Student: How does the starting design sit on its target, a PepSY domain-containing protein?

Target: MNKLIAALLISTATLSAAAHAEDELCNVPKSEWQTQDALEQAVKEKGWEVRKIKVDEGCYEVYAKDDKGERVEAYFNPKSFEIVKMQD

Starting antibody Fv: VH: EVQLVESGGGLVQPKGSLKLSCAASGFTISSSTMNWVRQAPGKGLEWVARIGSKNEDYATYYADSVKDRFTISRDDSQSMLYLQMNNLKTEDTAMYYCVRKAWIKGSGGWGQPKDYWGQGTLVTVSA VL: DIQMTQSTSSLSASLGDRVTISCRASQDIFTSVNWYQQKPDGTVKVLIYYTKKLSSGVPSRFSGSGSGTDYSLTISNLEQEDIATYFCQQRYDDPYTFGGGTKLEIK

Folding the sequences together gives this model.
């Protein structure tokens, strides 16, 4: 599922980075960000129902219901649209 | 060690101006979202303004109560956060705190948020 | 703006007690609630984020719960160091508003 795959990838990346840094969650210059509309489209293609998208910690923060109807809050890299953090 | 030290508070008359400073040390300020939060005497906390990191192109956000009167800014090369306060009102009387939000990344799980708060600087607006 | 209401402005309790502090939002805030502790000397720290996640270094006697509009902070086995004012804050929508605070005193 998206949560499991994203958690595995994010877990590996955060172990490497977080051992050494207190930082904002995403590290992408604004000029490289895709649009919020593009993210909303990508999230809808995952089968999620978007409630709100905002910017936080250098990331897009998404409040949604996932494809199983469960409430999720997730942080997306604003360039790659990979999930970098998901609250459970 | 992370330190945030506010200065520039004082007594000022209504419609006057003050500029608050926050000297930051122990971290790279350019990768941080920085905030001002205030607390009127005997009252609760009120968020005032936020300025994003370099990656967010320093986007600014204000509480409605201070919008168009206050300007948040930063100087990353000197590790300073500022709050320019114009057209001050008695209801602006408060202790003003500099606040850094950060994430402590990756010791085997998702990161955890960490807040760092300064000691505050007192602004008194009185006729 | 989303209003956060802490209906109890002060509480007195004895050492070892279990206390619960309530916070109500003016709309559904999607569990996006932090809890802050302000000590008598004015120092502030986050205790709990996202309703129930403990911040690093916070004792397990602190816990949070809630959903929708109703949230609470519980302190079990109250200790002297827990004398403080406790604030909820919603982080669902700008501006990130705080509750009015609940001052906790030890009898």
């Amino acid at each position: 599922m998206n949560k499991l795959i994203a958690a595995l990838l994010i877990s590996t990346a955060t172990l490497s980075a977080a051992a050494h840094a207190e930082d904002e969650l995403c590290n992408v210059p604004k000029s490289e960000w895709q649009t919020q509309d593009a993210l909303e489209q990508a999230v809808k293609e995952k089968g999620w129902e978007v409630r709100k998208i905002k910017v936080d910690e250098g990331c897009y923060e998404v409040y949604a219901k996932d494809d199983k109807g469960e409430r999720v809050e997730a942080y997306f890299n604003p360039k790659s649209f990979e999930i970098v953090k998901m609250q459970d | 060690e992370v330190q945030l030290v506010e200065s520039g508070g004082g007594l000022v008359q209504p419609k006057g101006s003050l500029k608050l400073s926050c000297a930051a040390s122990g971290f790279t300020i350019s990768s941080s979202t920085m905030n001002w939060v205030r607390q009127a005497p005997g009252k609760g906390l009120e968020w005032v303004a936020r300025i994003g990191s370099k990656n967010e192109d320093y986007a600014t956000y204000y509480a409605d109560s201070v919008k168009d009167r206050f300007t948040i800014s930063r100087d990353d090369s000197q590790s300073m956060l500022y709050l320019q306060m114009n057209n001050l009102k008695t209801e602006d009387t408060a202790m003003y705190y500099c606040v850094r939000k950060a994430w402590i990344k990756g010791s085997g799980g998702w990161g955890q948020p960490k807040d760092y708060w300064g000691q505050g600087t007192l602004v008194t607006v009185s006729a | 703006d989303i209003q956060m209401t802490q209906s109890t402005s002060s509480l007195s309790a004895s050492l070892g007690d279990r206390v619960t502090i309530s916070c109500r939002a003016s709309q559904d805030i999607f569990t996006s609630v932090n809890w802050y502790q302000q000590k008598p000397d004015g120092t502030v720290k986050v205790l709990i984020y996202y309703t129930k996640k403990l911040s690093s270094g916070v004792p397990s006697r602190f816990s949070g719960s809630g959903s929708g509009t109703d949230y609470s902070l519980t302190i079990s086995n109250l200790e002297q160091e827990d004398i403080a004012t406790y604030f909820c804050q919603q982080r669902y929508d700008d501006p990130y508003t705080f509750g009015g605070g609940t001052k906790l005193e030890i009898k």

Tutor: VH loops meet the target's acidic Glu22, Asp23 and Glu24 and reach Trp33 and Lys85. VL covers a strand surface carrying Arg51, Lys52, Lys54, Tyr63 and Arg71. Numbering is sequential along each chain, and residues without VH or VL are the target's. All structures and binding effects here are computed predictions, not measurements.

Student: VH Lys105 grazes Ala19 and Ala21. Does Lys105→Val leave predicted binding unchanged?

Tutor: Yes, essentially. Valine packs on Ala21 and pairs backbones with it, but VH Arg100 loses a hydrogen bond to Glu22, perhaps offsetting that.

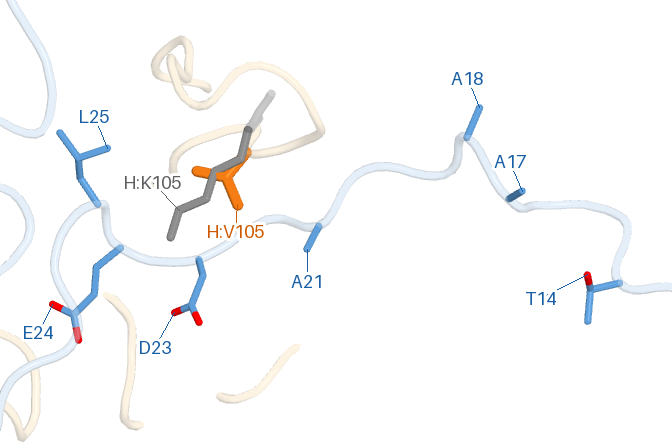
VH Lys105→Val near Ala21 and Leu25, with the old side chain gray, the new orange and target residues blue. These views use one predicted model apiece and draw its polar contacts as dashes; the discussion ignores those that don't recur across predictions.

Student: VH Trp110 rests on Val84 and Lys85. How should Trp110→Tyr affect complex formation?

Tutor: It is predicted to be about unaffected. Tyrosine only brushes Val84, so that packing may contribute little.

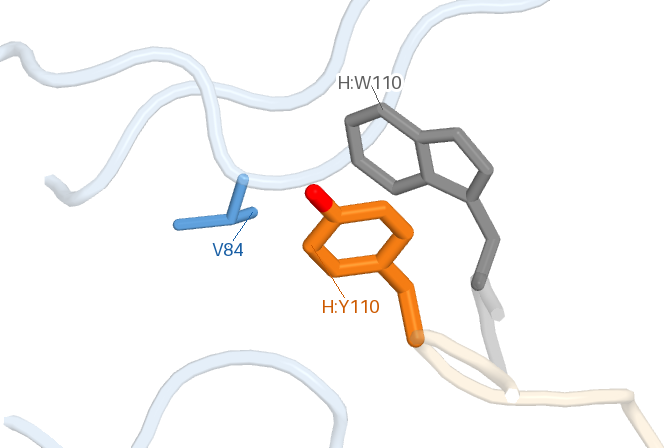
VH Trp110→Tyr beside Val84, with the old binder overlaid on the new pose.

Student: VH Asp57 lies against Lys30. Does VH Asp57→Tyr/Lys105→Arg, which also replaces that lightly touching lysine, improve binding?

Tutor: No, predicted binding worsens. Tyrosine still meets Lys30 and arginine bonds to the target backbone, but VH Asn55 loses its hold on Val28 and Lys30. That may be the cost, though neither mutation is isolated.

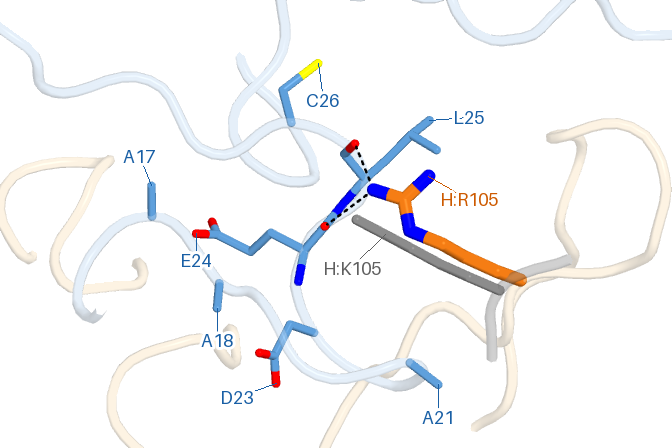
VH Lys105→Arg near Ala21, Glu24 and Leu25.

Student: VH Gly108 has no steady contact, and VL Arg91 bonds through its backbone to Lys54. Does VH Gly108→Ala/VL Arg91→Tyr weaken the binder?

Tutor: No, it is predicted to be about equivalent. Alanine makes no steady contact either. Tyrosine adds a hydrogen bond to Glu73 and keeps the Lys54 bond, which presumably doesn't need arginine.

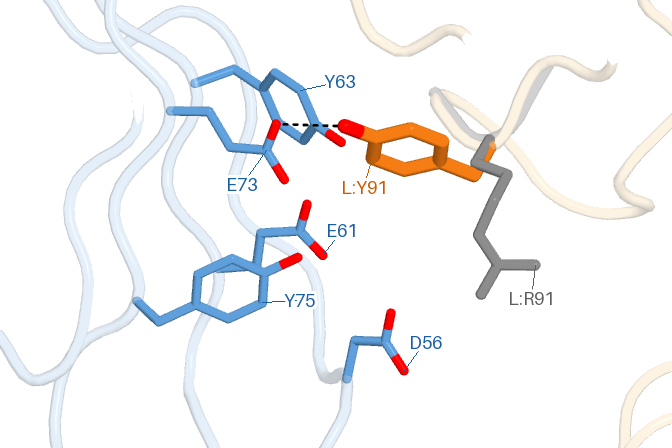
VL Arg91→Tyr near Tyr63 and Glu73.

Student: Back at Val84 and Lys85, does VH Trp110→Leu hold the target more firmly?

Tutor: No, about as firmly in the model. Leucine has no lasting contact, again suggesting that this packing is dispensable.

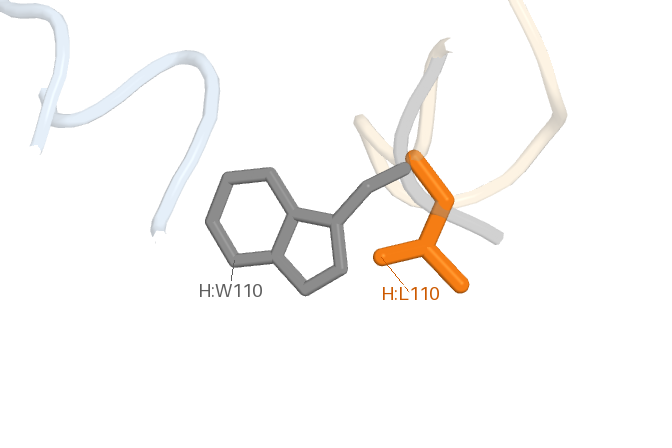
VH Trp110→Leu, with the old binder overlaid on the new pose and no target residue close enough to draw.

Student: VH Ser53 hydrogen-bonds to Glu24, and VH Asp57 touches Lys30. Does Ser53→Arg/Asp57→Phe leave binding unchanged?

Tutor: No, predicted binding drops. Arginine forms a salt bridge with Glu57, and phenylalanine packs on Pro29, Lys30 and Trp33. However, the pose shifts and hydrogen bonds to Asp23, Glu24 and Asn27 go. Together they may be too bulky.

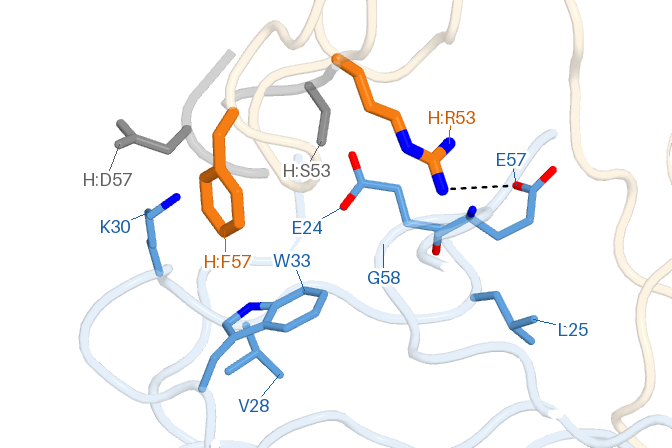
VH Ser53→Arg/Asp57→Phe among Glu24, Lys30, Trp33 and Glu57.

Student: VL Tyr92 packs on Lys52 and Tyr63, and its backbone bonds to Lys54. What do you predict for Tyr92→Trp?

Tutor: Complex formation is predicted to be disfavoured. Tryptophan keeps those contacts and adds a backbone bond to Lys52, but VL Asp93 loses packing there and VH Trp103 loses its bond to Asp23. The larger ring may disturb the fit.

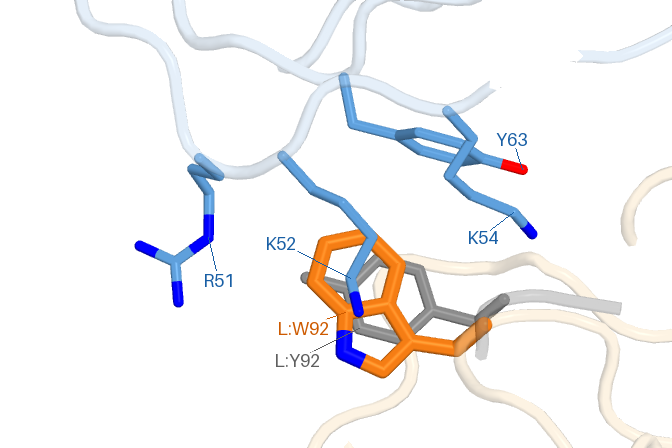
VL Tyr92→Trp beside Lys52, Lys54 and Tyr63.

Student: VL Asp93 makes a salt bridge with Lys52, while VH Gly108 has no steady partner. Does VH Gly108→Asp/VL Asp93→Phe improve binding?

Tutor: No, it is predicted to bind worse. The new aspartate finds no partner, and phenylalanine hardly reaches Lys52. Losing the charge pair is the likelier cause, though both changed together.

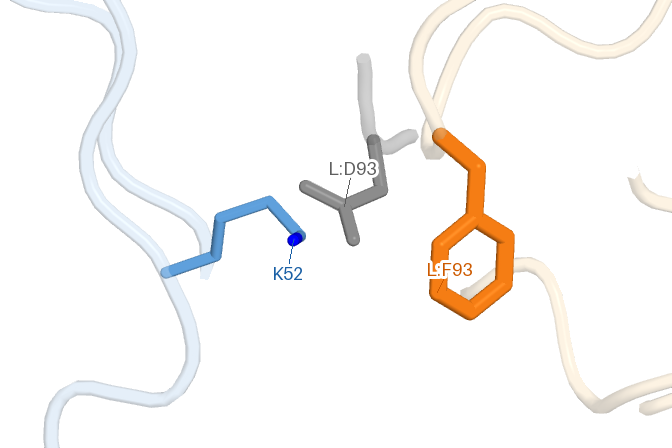
VL Asp93→Phe beside Lys52.

Student: Returning to the light contact with Ala19 and Ala21, does VH Lys105→Met make a weaker binder?

Tutor: No, a roughly equivalent one by prediction. Methionine pairs backbones with Ala21 and packs on Leu25. As with valine, the positive charge seems unnecessary.

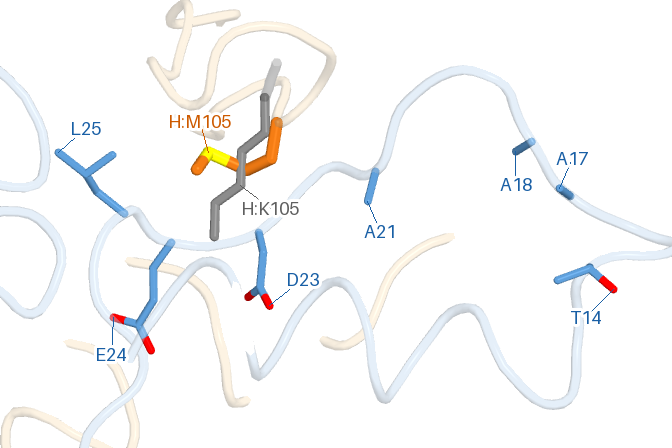
VH Lys105→Met near Ala21 and Leu25.

Student: VL Phe30 packs on Arg51, Tyr63 and Arg71, and VL Tyr96 hydrogen-bonds to Lys54. Does Phe30→Glu/Tyr96→Glu bind more firmly?

Tutor: No, less firmly in the model. VL Glu30 forms salt bridges with both arginines, but VL Glu96 scarcely reaches Lys54, and some VH contacts fade. Exposed charge pairs may not repay the loss of two rings.

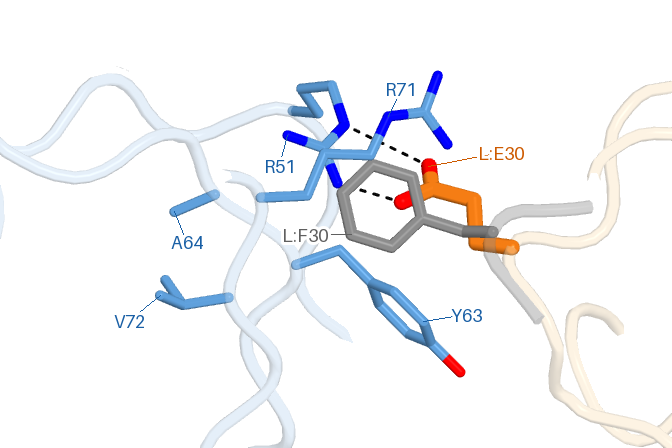
VL Phe30→Glu among Arg51, Tyr63 and Arg71.

Student: Does VL Tyr92→Glu, replacing the ring against Lys52 and Tyr63, leave binding unchanged?

Tutor: No, predicted binding falls sharply. No reliable pose emerges, so contacts can't explain it. Plausibly the ring matters more than matching the nearby positive charges.

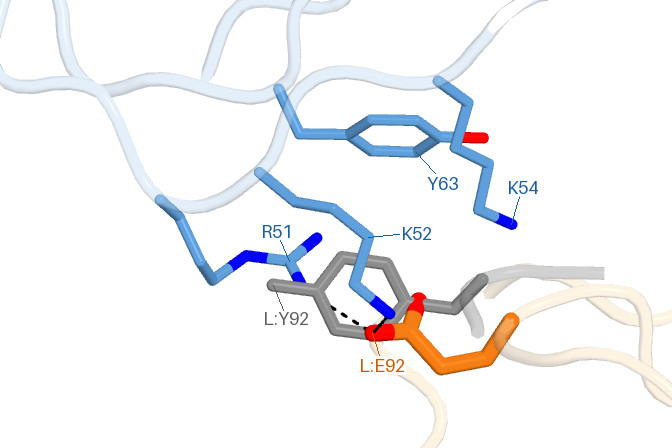
VL Tyr92→Glu with Arg51, Lys52, Lys54 and Tyr63.

Student: VH Ser31 hydrogen-bonds to Asp23. What should Ser31→Arg do to complex formation?

Tutor: It is predicted to be favoured, making this the best design so far. Arginine forms salt bridges with Asp23 and Glu24, bonds to the Glu24 backbone and packs on Asn27. Its reach and charge probably suit this acidic loop. We carry it forward.

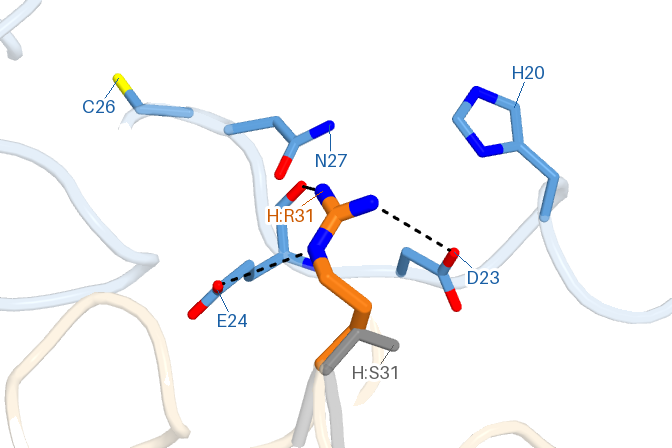
VH Ser31→Arg beside Asp23, Glu24 and Asn27.

Student: With VH Arg31 on that loop and VL Tyr92 against Lys52 and Tyr63, does VH Arg31→His/VL Tyr92→Asp improve binding?

Tutor: No, predicted binding is far worse. Histidine keeps only Asp23, without a salt bridge. Aspartate pairs with Arg51 and Lys52, but VL Phe30, Ser32 and position 92 all lose Tyr63. Either mutation could contribute, though the glutamate mutant points toward the missing ring.

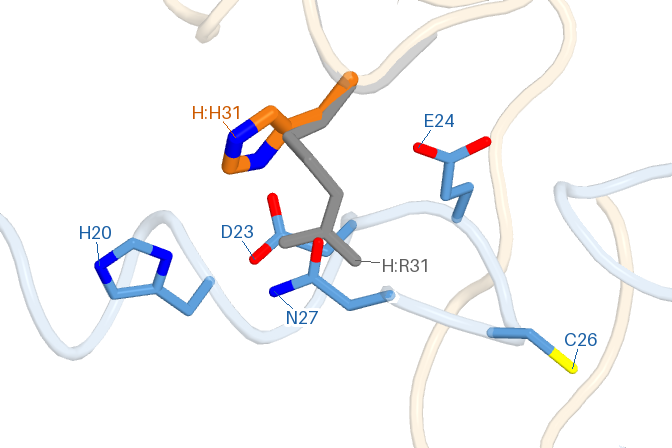
VH Arg31→His near Asp23 and Glu24.

Student: VH Asp57 touches Lys30, and VH Ala102 packs on Glu22. Does Asp57→Glu/Ala102→Gly weaken the binder?

Tutor: Yes, it is predicted to be weaker. Glutamate still meets Lys30, but glycine loses Glu22, and VH Arg100, Ile104 and Tyr116 lose contacts there too. Glycine may loosen the loop, though it isn't tested alone.

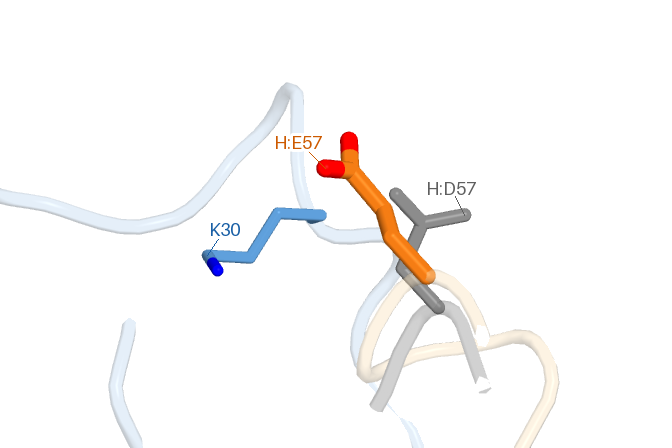
VH Asp57→Glu beside Lys30.

Student: VH Glu56 packs on Trp33, Val55 and Gly58, close to the like charges of Glu24 and Asp56. VH Arg31 bridges Asp23 and Glu24. Does Arg31→Ser/Glu56→Val bind more firmly than the best design so far?

Tutor: No, less firmly by prediction. Valine removes the like charge and still packs on Trp33 and Val55, but serine gives up both salt bridges, and VH Asn55 loses several contacts. Undoing the arginine gain may explain it, leaving valine's own effect unclear.

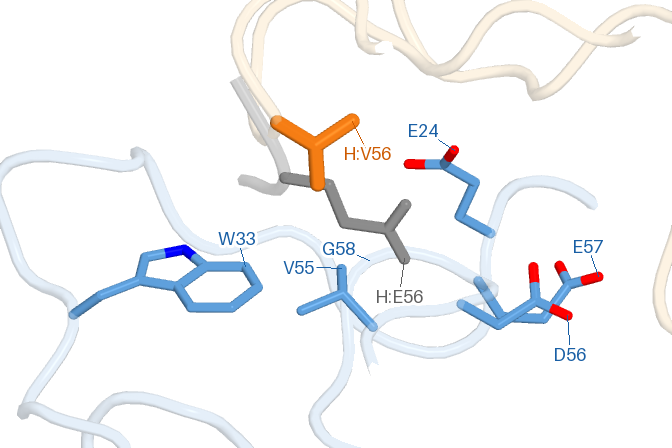
VH Glu56→Val near Trp33, Val55 and Asp56.

Student: VH Gly52 has no steady contact, and VH Glu56 still sits by Trp33 and those acids. Does Gly52→His/Glu56→Thr leave binding unchanged?

Tutor: No, predicted binding rises, and both mutations are kept. Histidine skims Glu24, Val55 and Asp56, while threonine packs on Trp33. VH Ser32, Thr33 and Ser53 gain hydrogen bonds to Asp23 or Glu24, although VH Arg31 loses its Glu24 salt bridge. Relieving repulsion may let the loops settle, but neither mutation can take the credit alone.

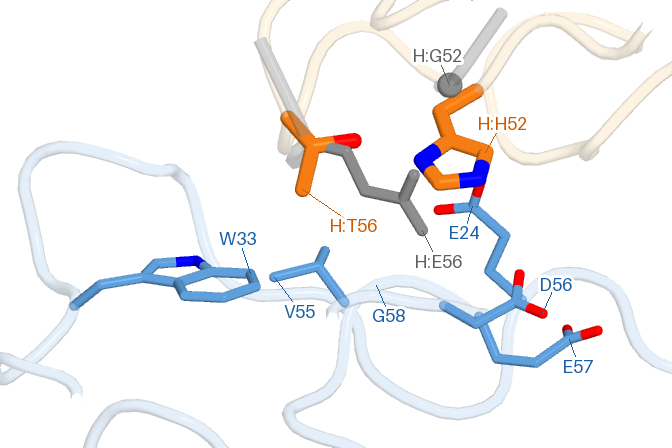
VH Gly52→His/Glu56→Thr near Glu24, Trp33 and Asp56.

Student: Which design is best overall?

Tutor: The one with VH Ser31→Arg/Gly52→His/Glu56→Thr. It is predicted to bind far better than the start, with a confidently modelled interface.

Final design: VH: EVQLVESGGGLVQPKGSLKLSCAASGFTISRSTMNWVRQAPGKGLEWVARIHSKNTDYATYYADSVKDRFTISRDDSQSMLYLQMNNLKTEDTAMYYCVRKAWIKGSGGWGQPKDYWGQGTLVTVSA VL: DIQMTQSTSSLSASLGDRVTISCRASQDIFTSVNWYQQKPDGTVKVLIYYTKKLSSGVPSRFSGSGSGTDYSLTISNLEQEDIATYFCQQRYDDPYTFGGGTKLEIK

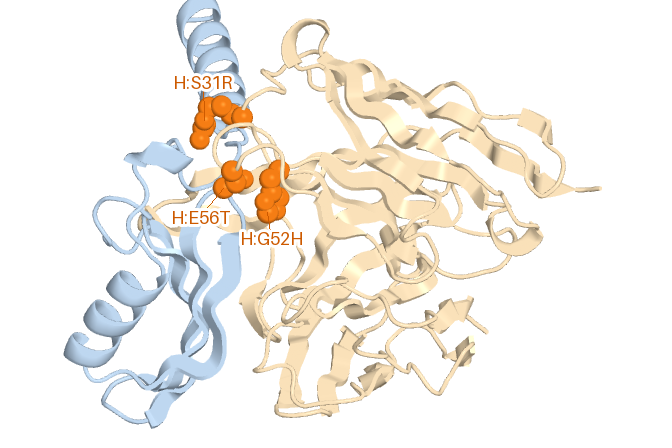
The final complex, with the target pale blue, the binder pale orange and changed side chains as orange spheres.

Student: So what does this target want from a binder?

Tutor: Around Asp23 and Glu24, the predictions favour arginine at VH 31, with small hydrogen-bonding residues at VH 32, 33 and 53. In the final model that arginine packs and hydrogen-bonds without salt bridges, so its value may go beyond charge. They also favour VH His52 together with neutral Thr56 against Trp33. VH Asn55 and Trp103 supply further contacts, but are never varied.

On the basic strand surface, they favour tyrosine at VL 92. Less certainly, they favour keeping VL Phe30 on Tyr63, and VL Asp93 and Tyr96 on the lysines. VH 105 and 110 tolerate the single substitutions tried, without gain.

Avoid trading those VL rings for acids, even where salt bridges form, or enlarging VL Tyr92 to tryptophan. Be wary of paired bulky residues at VH 53 and 57, and of glycine at VH 102.